# Designing a nanobody against a Rap1a immunity protein

Target, a Rap1a immunity protein domain-containing protein from Rhizobacter sp. Root404, possibly a single domain: MHTNFDVESMIKNQIAAAIALLASNAVHAGFITGNELHDMYDKAPAHATAYVLGVFDTYATMRSCYVPSGVTGAQVSDVVRAFLKASPAVRHKPANELVRAISEEAWPCYGKKYEYPPYVPPK

Starting nanobody: QVQLQESGGGLVQPGGSLRLSCAASGSVTNILTMGWYRQAPGKQRELVAAINPGDITTYADSVKGRFTISRDNAKNTVYLQMNSLKPEDTAVYYCTAKLSLDSPRYWGQGTQVTVSS

A model of the two together, with the target as the first chain:
């Protein structure tokens, strides 16, 4: 048994394993899943709506496009609830990612861009 | 594997009406969304109308009040009633569908709509 060679090899393996664990621990944004948001619509619908509208407003700004005129916050929340109900297979995914995907499906961008600066809201 | 077949396109005078239909067939057990896009010569493809879960509809601003989307879930068929047609509505109209939120979007082969005197 070669103590120096074996110890060095063990240390290298432990360091490599630790580095691999750190590299594999990507941080995903989001504190709740689609399952939790779906349940929240039953238990605390005002909280679910507030969460959804917060994500929607943030995402809409990042998409560089606006929803059509007349779309209300209540309508956005109703759309998200309907898509979640219809999509049980994906509910394990982060809720913020689901809200984004639902928003893109319901209101696809049409090449509109939100030019910076100045911000000029639609009508 | 899903196939989409459009029908109902054609030539119509300004102010006229057409009704497009699109039937989905193949391995179809549930369809999340269905809709219509159009592409005029030299233009980008654009959404015309979509129908989502809960029968919630979305329309392009240029067609609101003139076009109506609906679907028959028992037949896996979507319809587009187009009224008060204008020459600007001339395009190839494509049916589209998604089976789930993270699935690919399926496309039909398109049907020509021509609005001309």
């Amino acid at each position: 048994m070669h103590t120096n060679f074996d110890v060095e090899s063990m240390i290298k393996n432990q360091i490599a394993a630790a580095i691999a664990l750190l590299a594999s621990n990507a941080v995903h944004a989001g504190f709740i899943t689609g399952n939790e948001l779906h349940d929240m619509y039953d238990k605390a619908p005002a909280h679910a709506t507030a969460y959804v509208l917060g994500v929607f407003d943030t995402y809409a700004t990042m998409r560089s496009c606006y929803v059509p005129s007349g779309v209300t916050g209540a309508q956005v929340s109703d759309v998200v609830r309907a898509f979640l109900k219809a999509s049980p297979a994906v509910r394990h995914k982060p809720a913020n990612e689901l809200v984004r995907a639902i928003s893109e499906e319901a209101w696809p961008c049409y090449g509109k861009k939100y030019e910076y600066p100045p911000y000029v809201p639609p009508k | 594997q899903v196939q989409l077949q459009e029908s109902g396109g054609g030539l119509v005078q300004p102010g006229g009406s057409l009704r497009l239909s699109c039937a989905a067939s193949g391995s179809v057990t549930n369809i999340l969304t269905m809709g219509w896009y159009r592409q005029a010569p030299g233009k980008q493809r654009e959404l015309v109308a979509a129908i989502n879960p809960g029968d919630i509809t979305t329309y392009a601003d240029s067609v609101k009040g003139r076009f109506t989307i609906s679907r028959d879930n028992a037949k896996n068929t979507v319809y587009l009633q187009m009224n008060s047609l204008k020459p600007e509505d001339t395009a190839v109209y494509y049916c589209t569908a998604k089976l789930s939120l993270d699935s690919p979007r399926y496309w039909g082969q398109g049907t020509q709509v021509t609005v001309s005197s």

The site is largely helical. Target residues V79, A82, F83, A86, L98, A101 and I102 offer a nonpolar surface, with charged K93, E97 and E105 nearby and loops carrying S69, W107, P108 and Y110. Numbering runs sequentially along each chain, and every substitution is in the nanobody.

All structures and binding effects here are computed, not measured.

## The CDR loops around target F83

In CDR1, T33 packs against target F83 and E105 and hydrogen-bonds to E105. What does T33→Q do?

Result: The candidate scores above the starting design and is carried forward. Q33 gives up the packing and bonds to the backbone of E105. Binder K98 gains a salt bridge to E105, while binder I56 and D61 reach target D78 and S69, so the benefit may be indirect.

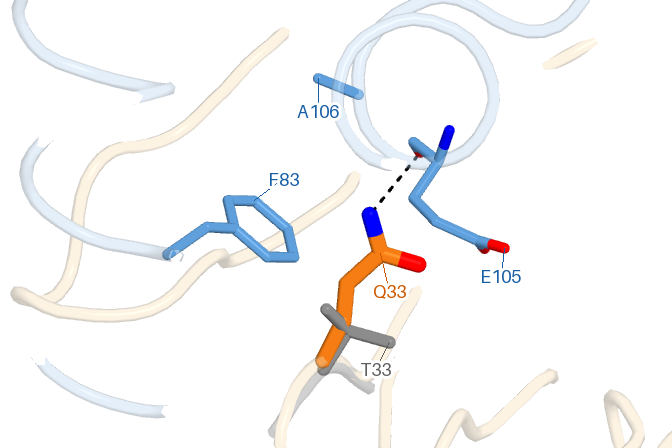
T33→Q beside target F83, E105 and A106, with the old side chain gray, the new one orange and the target blue. In every panel, a dashed line is a polar contact in that particular model; the text counts only contacts that most of the models share.

N52 in CDR2 rests against target F83. How does N52→L fare?

Result: It scores far below the best design so far. L52 contacts F83 and E105, but the nanobody shifts, losing the Q33 hydrogen bond and the contacts of L32 with target A86 and P53 with target A82. These losses may outweigh the added packing.

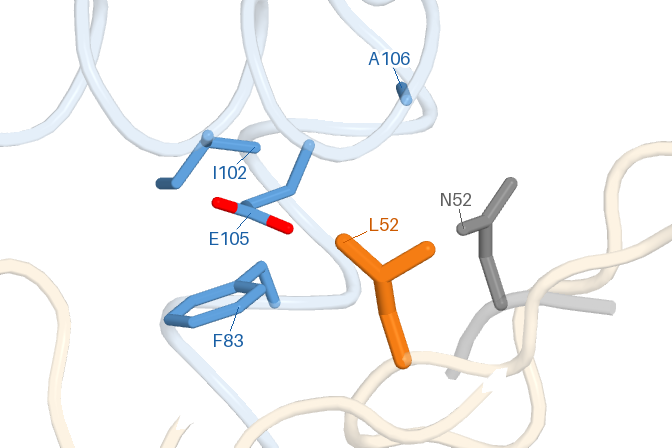
N52→L with target F83, I102, E105 and A106.

D102 in CDR3 now only grazes target V90 and K93. What follows from D102→E?

Result: The two score about level, and D102 stays. The longer glutamate packs against both residues and forms a salt bridge with K93, contacts that bring no evident gain.

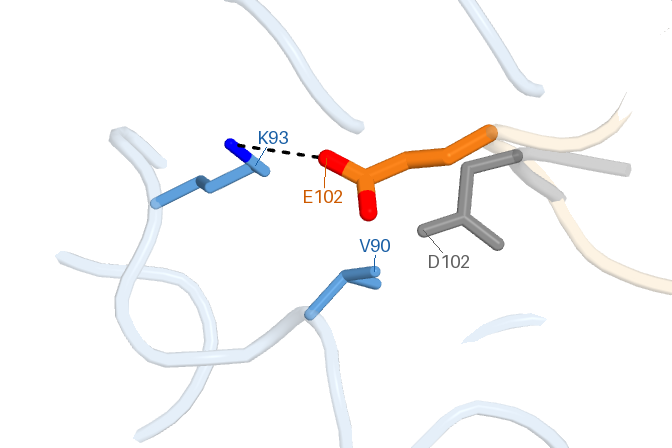
D102→E with target V90 and K93.

L32 in CDR1 lies on target F83 and A86, and L101 in CDR3 on F83, V90 and I102. What happens with L32→R and L101→K together?

Result: The pair is predicted to weaken binding sharply, and no reliable complex emerges. Burying charges against nonpolar residues is probably costly, though the two effects cannot be separated.

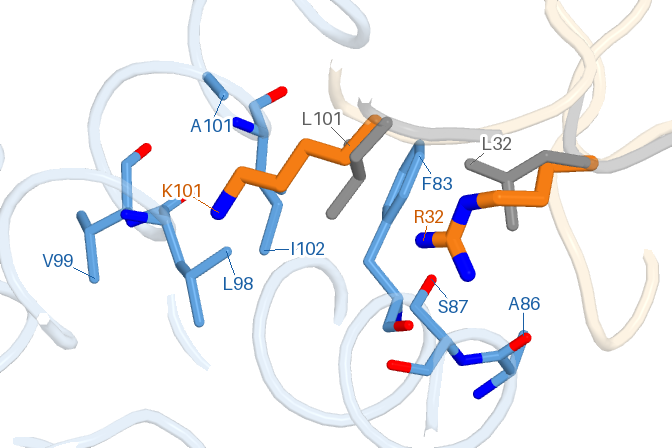
L32→R and L101→K overlaid on the earlier pose, near target F83, A86 and I102.

Q33 bonds to the backbone of target E105, and D102 brushes V90 and K93. How do Q33→T and D102→Y compare?

Result: This candidate scores above the best design so far and replaces it. T33 recovers its original contacts. Y102 packs against target V90, K93, L98 and A101 and hydrogen-bonds to E97, as suits a broad ring with a polar tip. With T33 restored, tyrosine is the only difference from the start, so it accounts for the gain over that design.

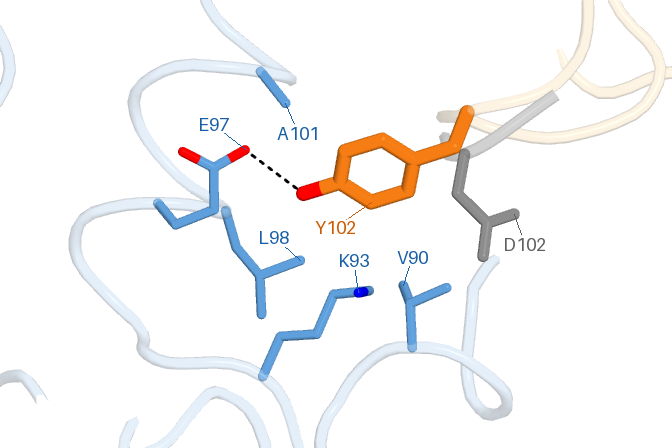
D102→Y with target V90, K93, E97, L98 and A101.

## CDR2 and the CDR3 tip

G54 in CDR2 makes only faint contact with target A82. What does G54→E bring?

Result: The score falls far below the best design so far, and the nanobody has no dependable placement. Charge or bulk could be responsible.

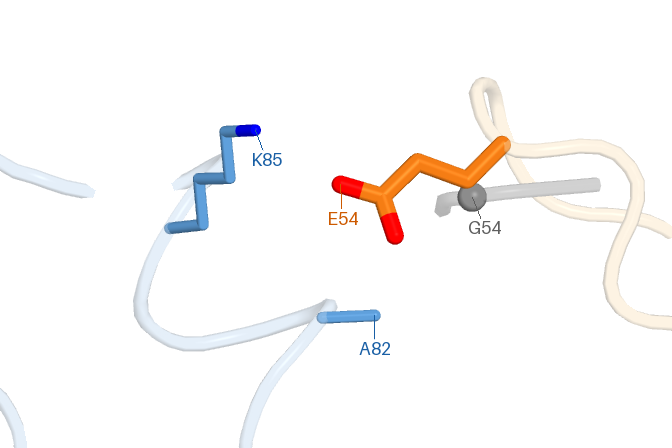
G54→E overlaid on the earlier pose, near target A82 and K85.

G54 skirts target A82, while Y102 covers V90, K93, L98 and A101 and bonds to E97. What about G54→K with Y102→E?

Result: Binding is predicted to weaken greatly, again without a credible pose. Either substitution could contribute, since one adds a side chain where there was none and the other removes the ring.

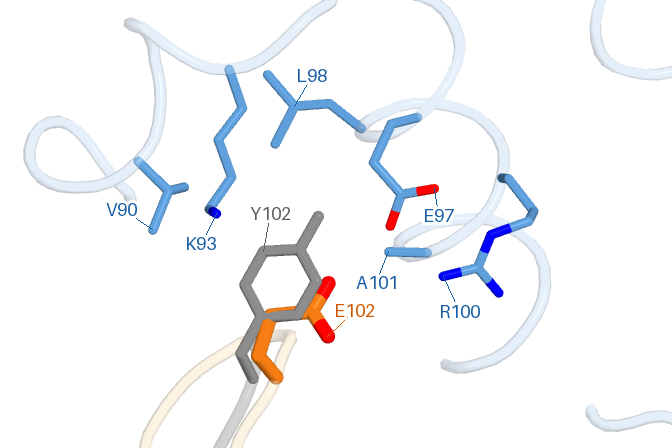
Y102→E overlaid on the earlier pose, near target K93, E97 and L98.

How does the uncharged G54→L fare at the same spot beside target A82?

Result: It too scores far below the best design so far, with no trustworthy complex. Charge alone therefore cannot explain this position. Space may be tight, or the loop may need a backbone shape that glycine adopts easily.

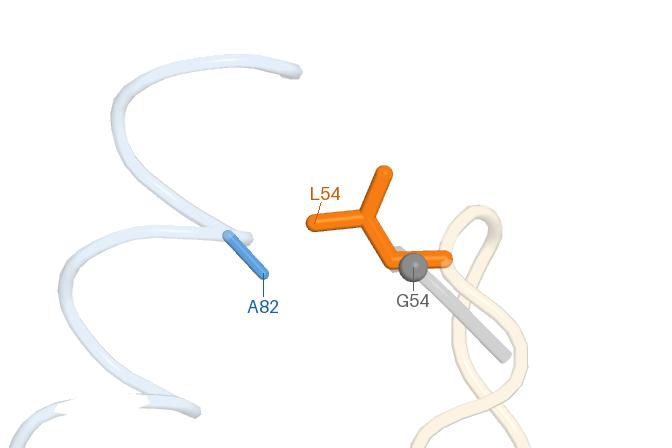
G54→L overlaid on the earlier pose, near target A82.

S100 in CDR3 has no lasting target contact, whereas Y102 spans the patch from target V90 to A101. What do S100→A and Y102→D do?

Result: Together they score far below the best design so far. A100 makes no steady contact either, and D102 packs only on V90. Losing the ring probably matters, though the alanine is not tested alone.

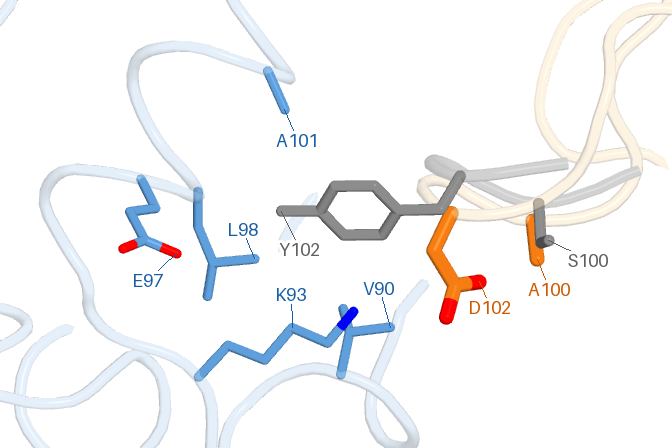
S100→A and Y102→D with target V90, K93, E97, L98 and A101.

T58 in CDR2 sits against target W107. What is the effect of T58→N?

Result: Predicted binding is essentially unchanged, and T58 is kept. N58 hydrogen-bonds to the backbone of target A106, perhaps an even trade for the lost packing.

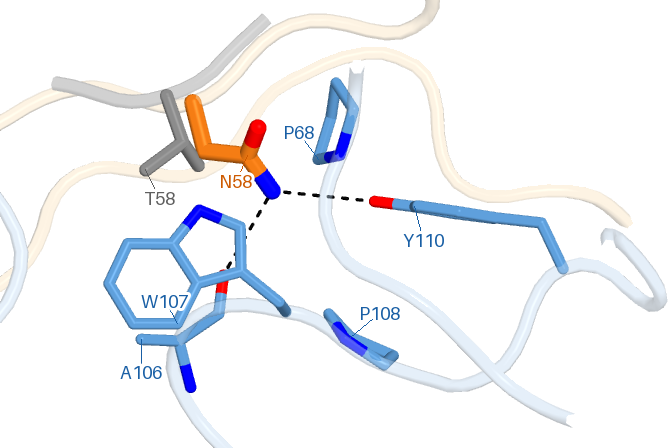
T58→N with target A106, W107 and P108.

Y102 packs on target V90, K93, L98 and A101 and bonds to E97. How does Y102→V compare?

Result: Valine scores far below tyrosine. It keeps V90 and K93 but loses the rest, suggesting that it is too short to cover the patch.

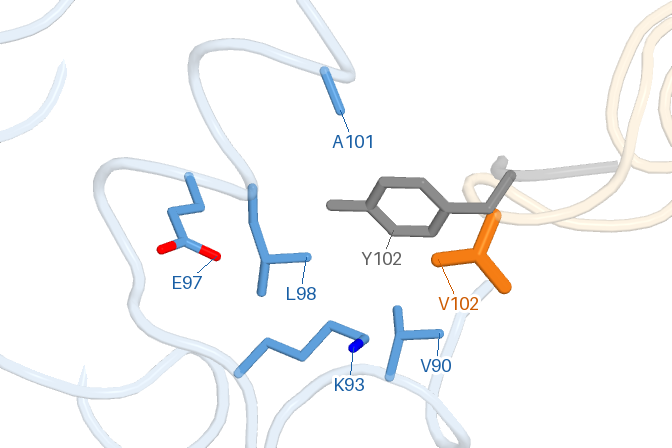
Y102→V with target V90, K93, E97, L98 and A101.

## The central patch and its borders

L32 packs against target F83. What comes of L32→V?

Result: A large weakening of binding is predicted. V32 merely grazes target A86, and neighbouring T33 loses its hold on F83 and E105. Leucine's reach may help seat CDR1.

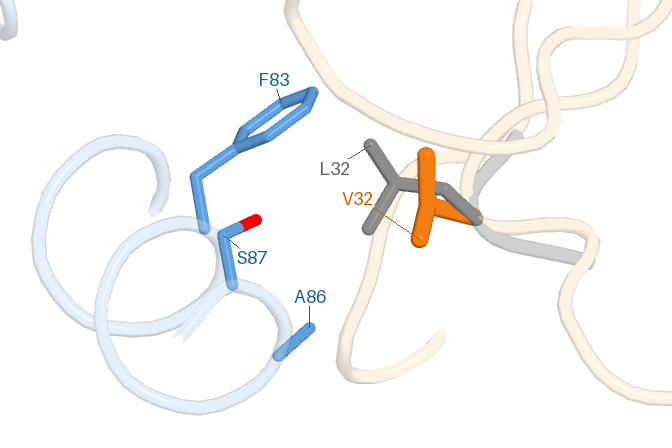
L32→V with target F83, A86 and S87.

T58 still rests on target W107. How does T58→L fare?

Result: It scores far below the best design so far. The pose moves, L58 hardly meets target A106, and framework L47 leaves target P108. Since asparagine is tolerated, this spot seems to prefer a compact polar residue.

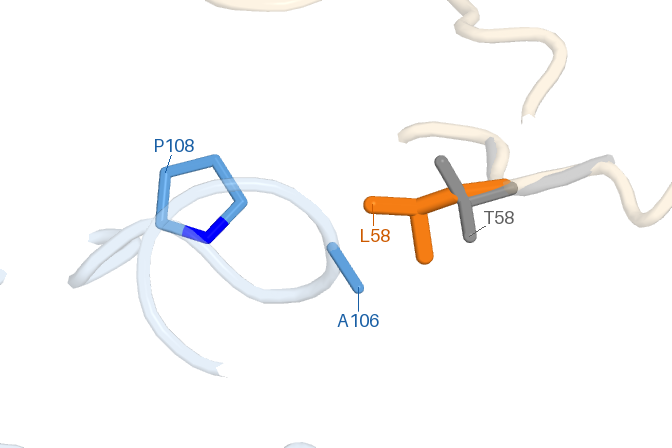
T58→L near target A106 and P108, with the old binder overlaid on the new pose.

N52 contacts target F83, now in a nanobody carrying T33 and Y102. What does N52→L do here?

Result: The substitution is predicted to strengthen binding and is carried forward. L52 packs against target V79, F83 and A106, and T58 trades its packing on W107 for a hydrogen bond. The earlier attempt had Q33 and D102, so the surrounding residues apparently decide whether leucine can settle onto this nonpolar surface.

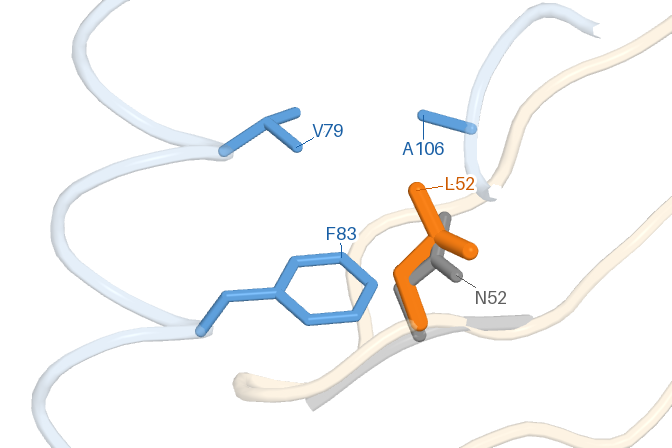
N52→L near target V79, F83 and A106, with the old binder overlaid on the new pose.

L32 touches target F83, and Y102 lies across V90, K93, L98 and A101. What follows from L32→I with Y102→D?

Result: The candidate scores far below the best design so far. I32 has no stable contact, and D102 retains just a salt bridge to K93. The nanobody shifts, pulling T33 off target F83, L52 off V79 and P53 off A82. Both substitutions shed packing, so both may contribute.

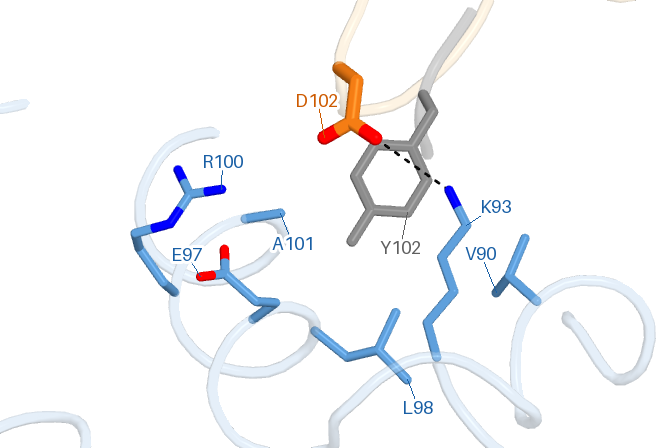
Y102→D with target V90, K93, E97, L98 and A101.

## CDR3 against the target helices

L101 nestles against target F83, A101 and I102. What does L101→T change?

Result: Threonine scores below leucine. It hydrogen-bonds to target S87, which apparently does not repay the lost hydrophobic packing.

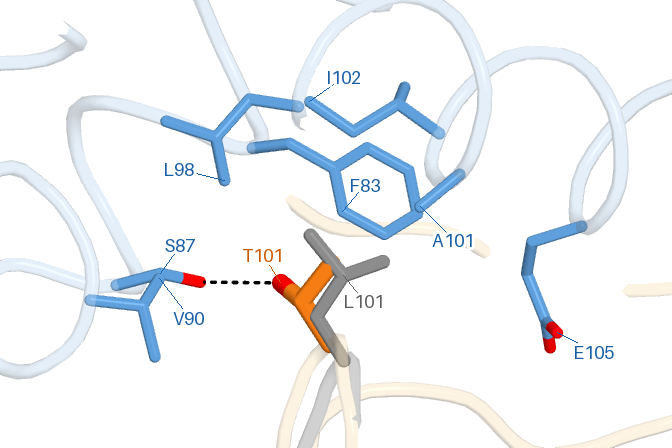
L101→T with target F83, S87, A101 and I102.

What happens to the same contacts with target F83, A101 and I102 under L101→G?

Result: Binding is predicted to weaken severely, and no convincing pose is found. Glycine probably leaves this surface uncovered and may loosen the loop.

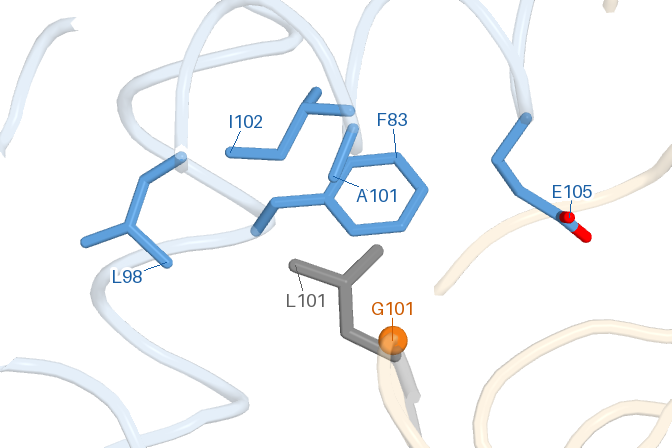
L101→G overlaid on the earlier pose, near target F83, A101 and I102.

Y102 covers target V90, K93, L98 and A101. How does Y102→M compare?

Result: Methionine scores far below tyrosine. It packs on target E97 and A101 as the pose shifts, and T33 loses F83 while L52 loses V79 and A106. A flexible chain seems a poor replacement for the flat ring.

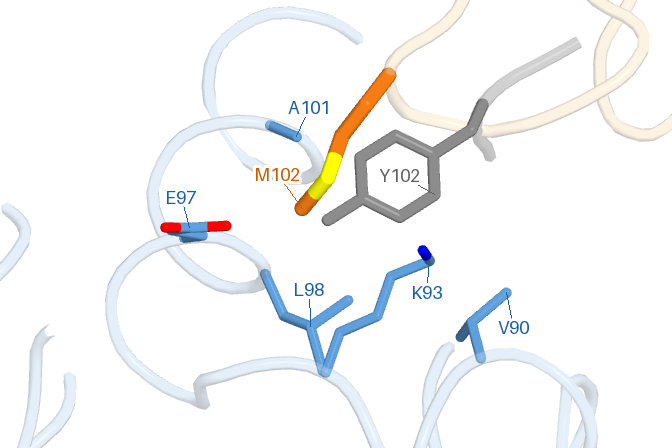
Y102→M with target V90, K93, E97, L98 and A101.

With L101 set against target F83, A101 and I102, what does L101→W do?

Result: It scores far below the best design so far and yields no reliable placement. Tryptophan is likely too bulky, so size appears to matter along with hydrophobicity.

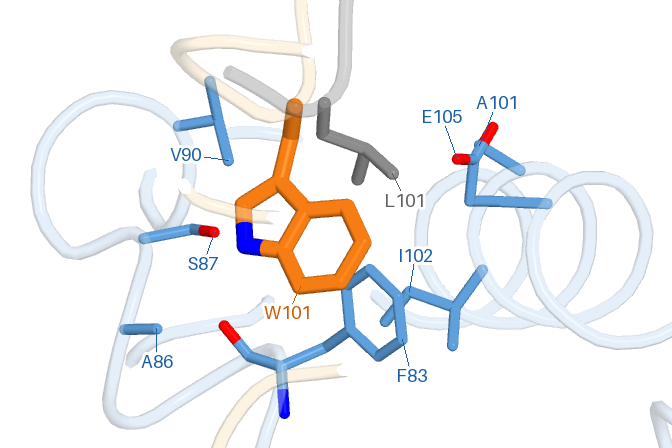
L101→W overlaid on the earlier pose, near target F83, A101 and I102.

## What this target wants

The best design overall carries N52→L and D102→Y. It scores far above the start, and its interface is predicted with confidence.

Final nanobody: QVQLQESGGGLVQPGGSLRLSCAASGSVTNILTMGWYRQAPGKQRELVAAILPGDITTYADSVKGRFTISRDNAKNTVYLQMNSLKPEDTAVYYCTAKLSLYSPRYWGQGTQVTVSS

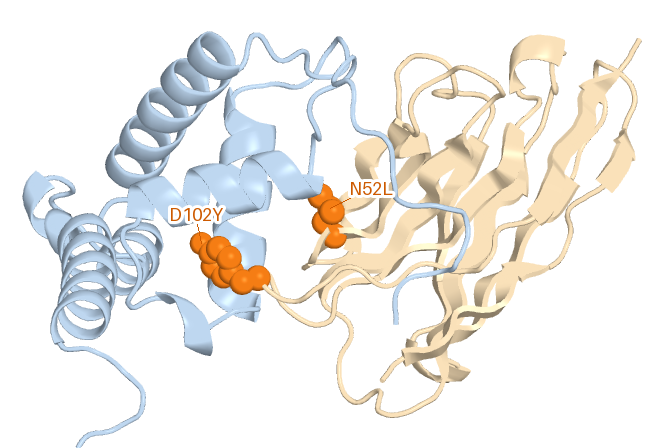
The final complex, with the target pale blue, the nanobody pale orange and the substituted side chains as orange spheres.

The predictions favor a close nonpolar fit around target F83, supplied by binder L32, T33, L52, P53 and L101. Leucine is preferred at 32 and 101, and at 52 it helps in the design carrying T33 and Y102. Position 102 favors tyrosine, whose ring spans target V90, K93, L98 and A101.

Polar contacts border this core. Binder T33, K98 and R105 engage target E105, a small polar residue at 58 meets the A106–W107 stretch, and framework D61 and K64 bond to target S69. Of these, only positions 33 and 58 are varied.

The predictions argue against replacing G54, shortening L32, putting leucine at 58, making 101 much smaller or larger, or charging 32 and 101 together. They also disfavor trading broad packing for a lone hydrogen bond or salt bridge.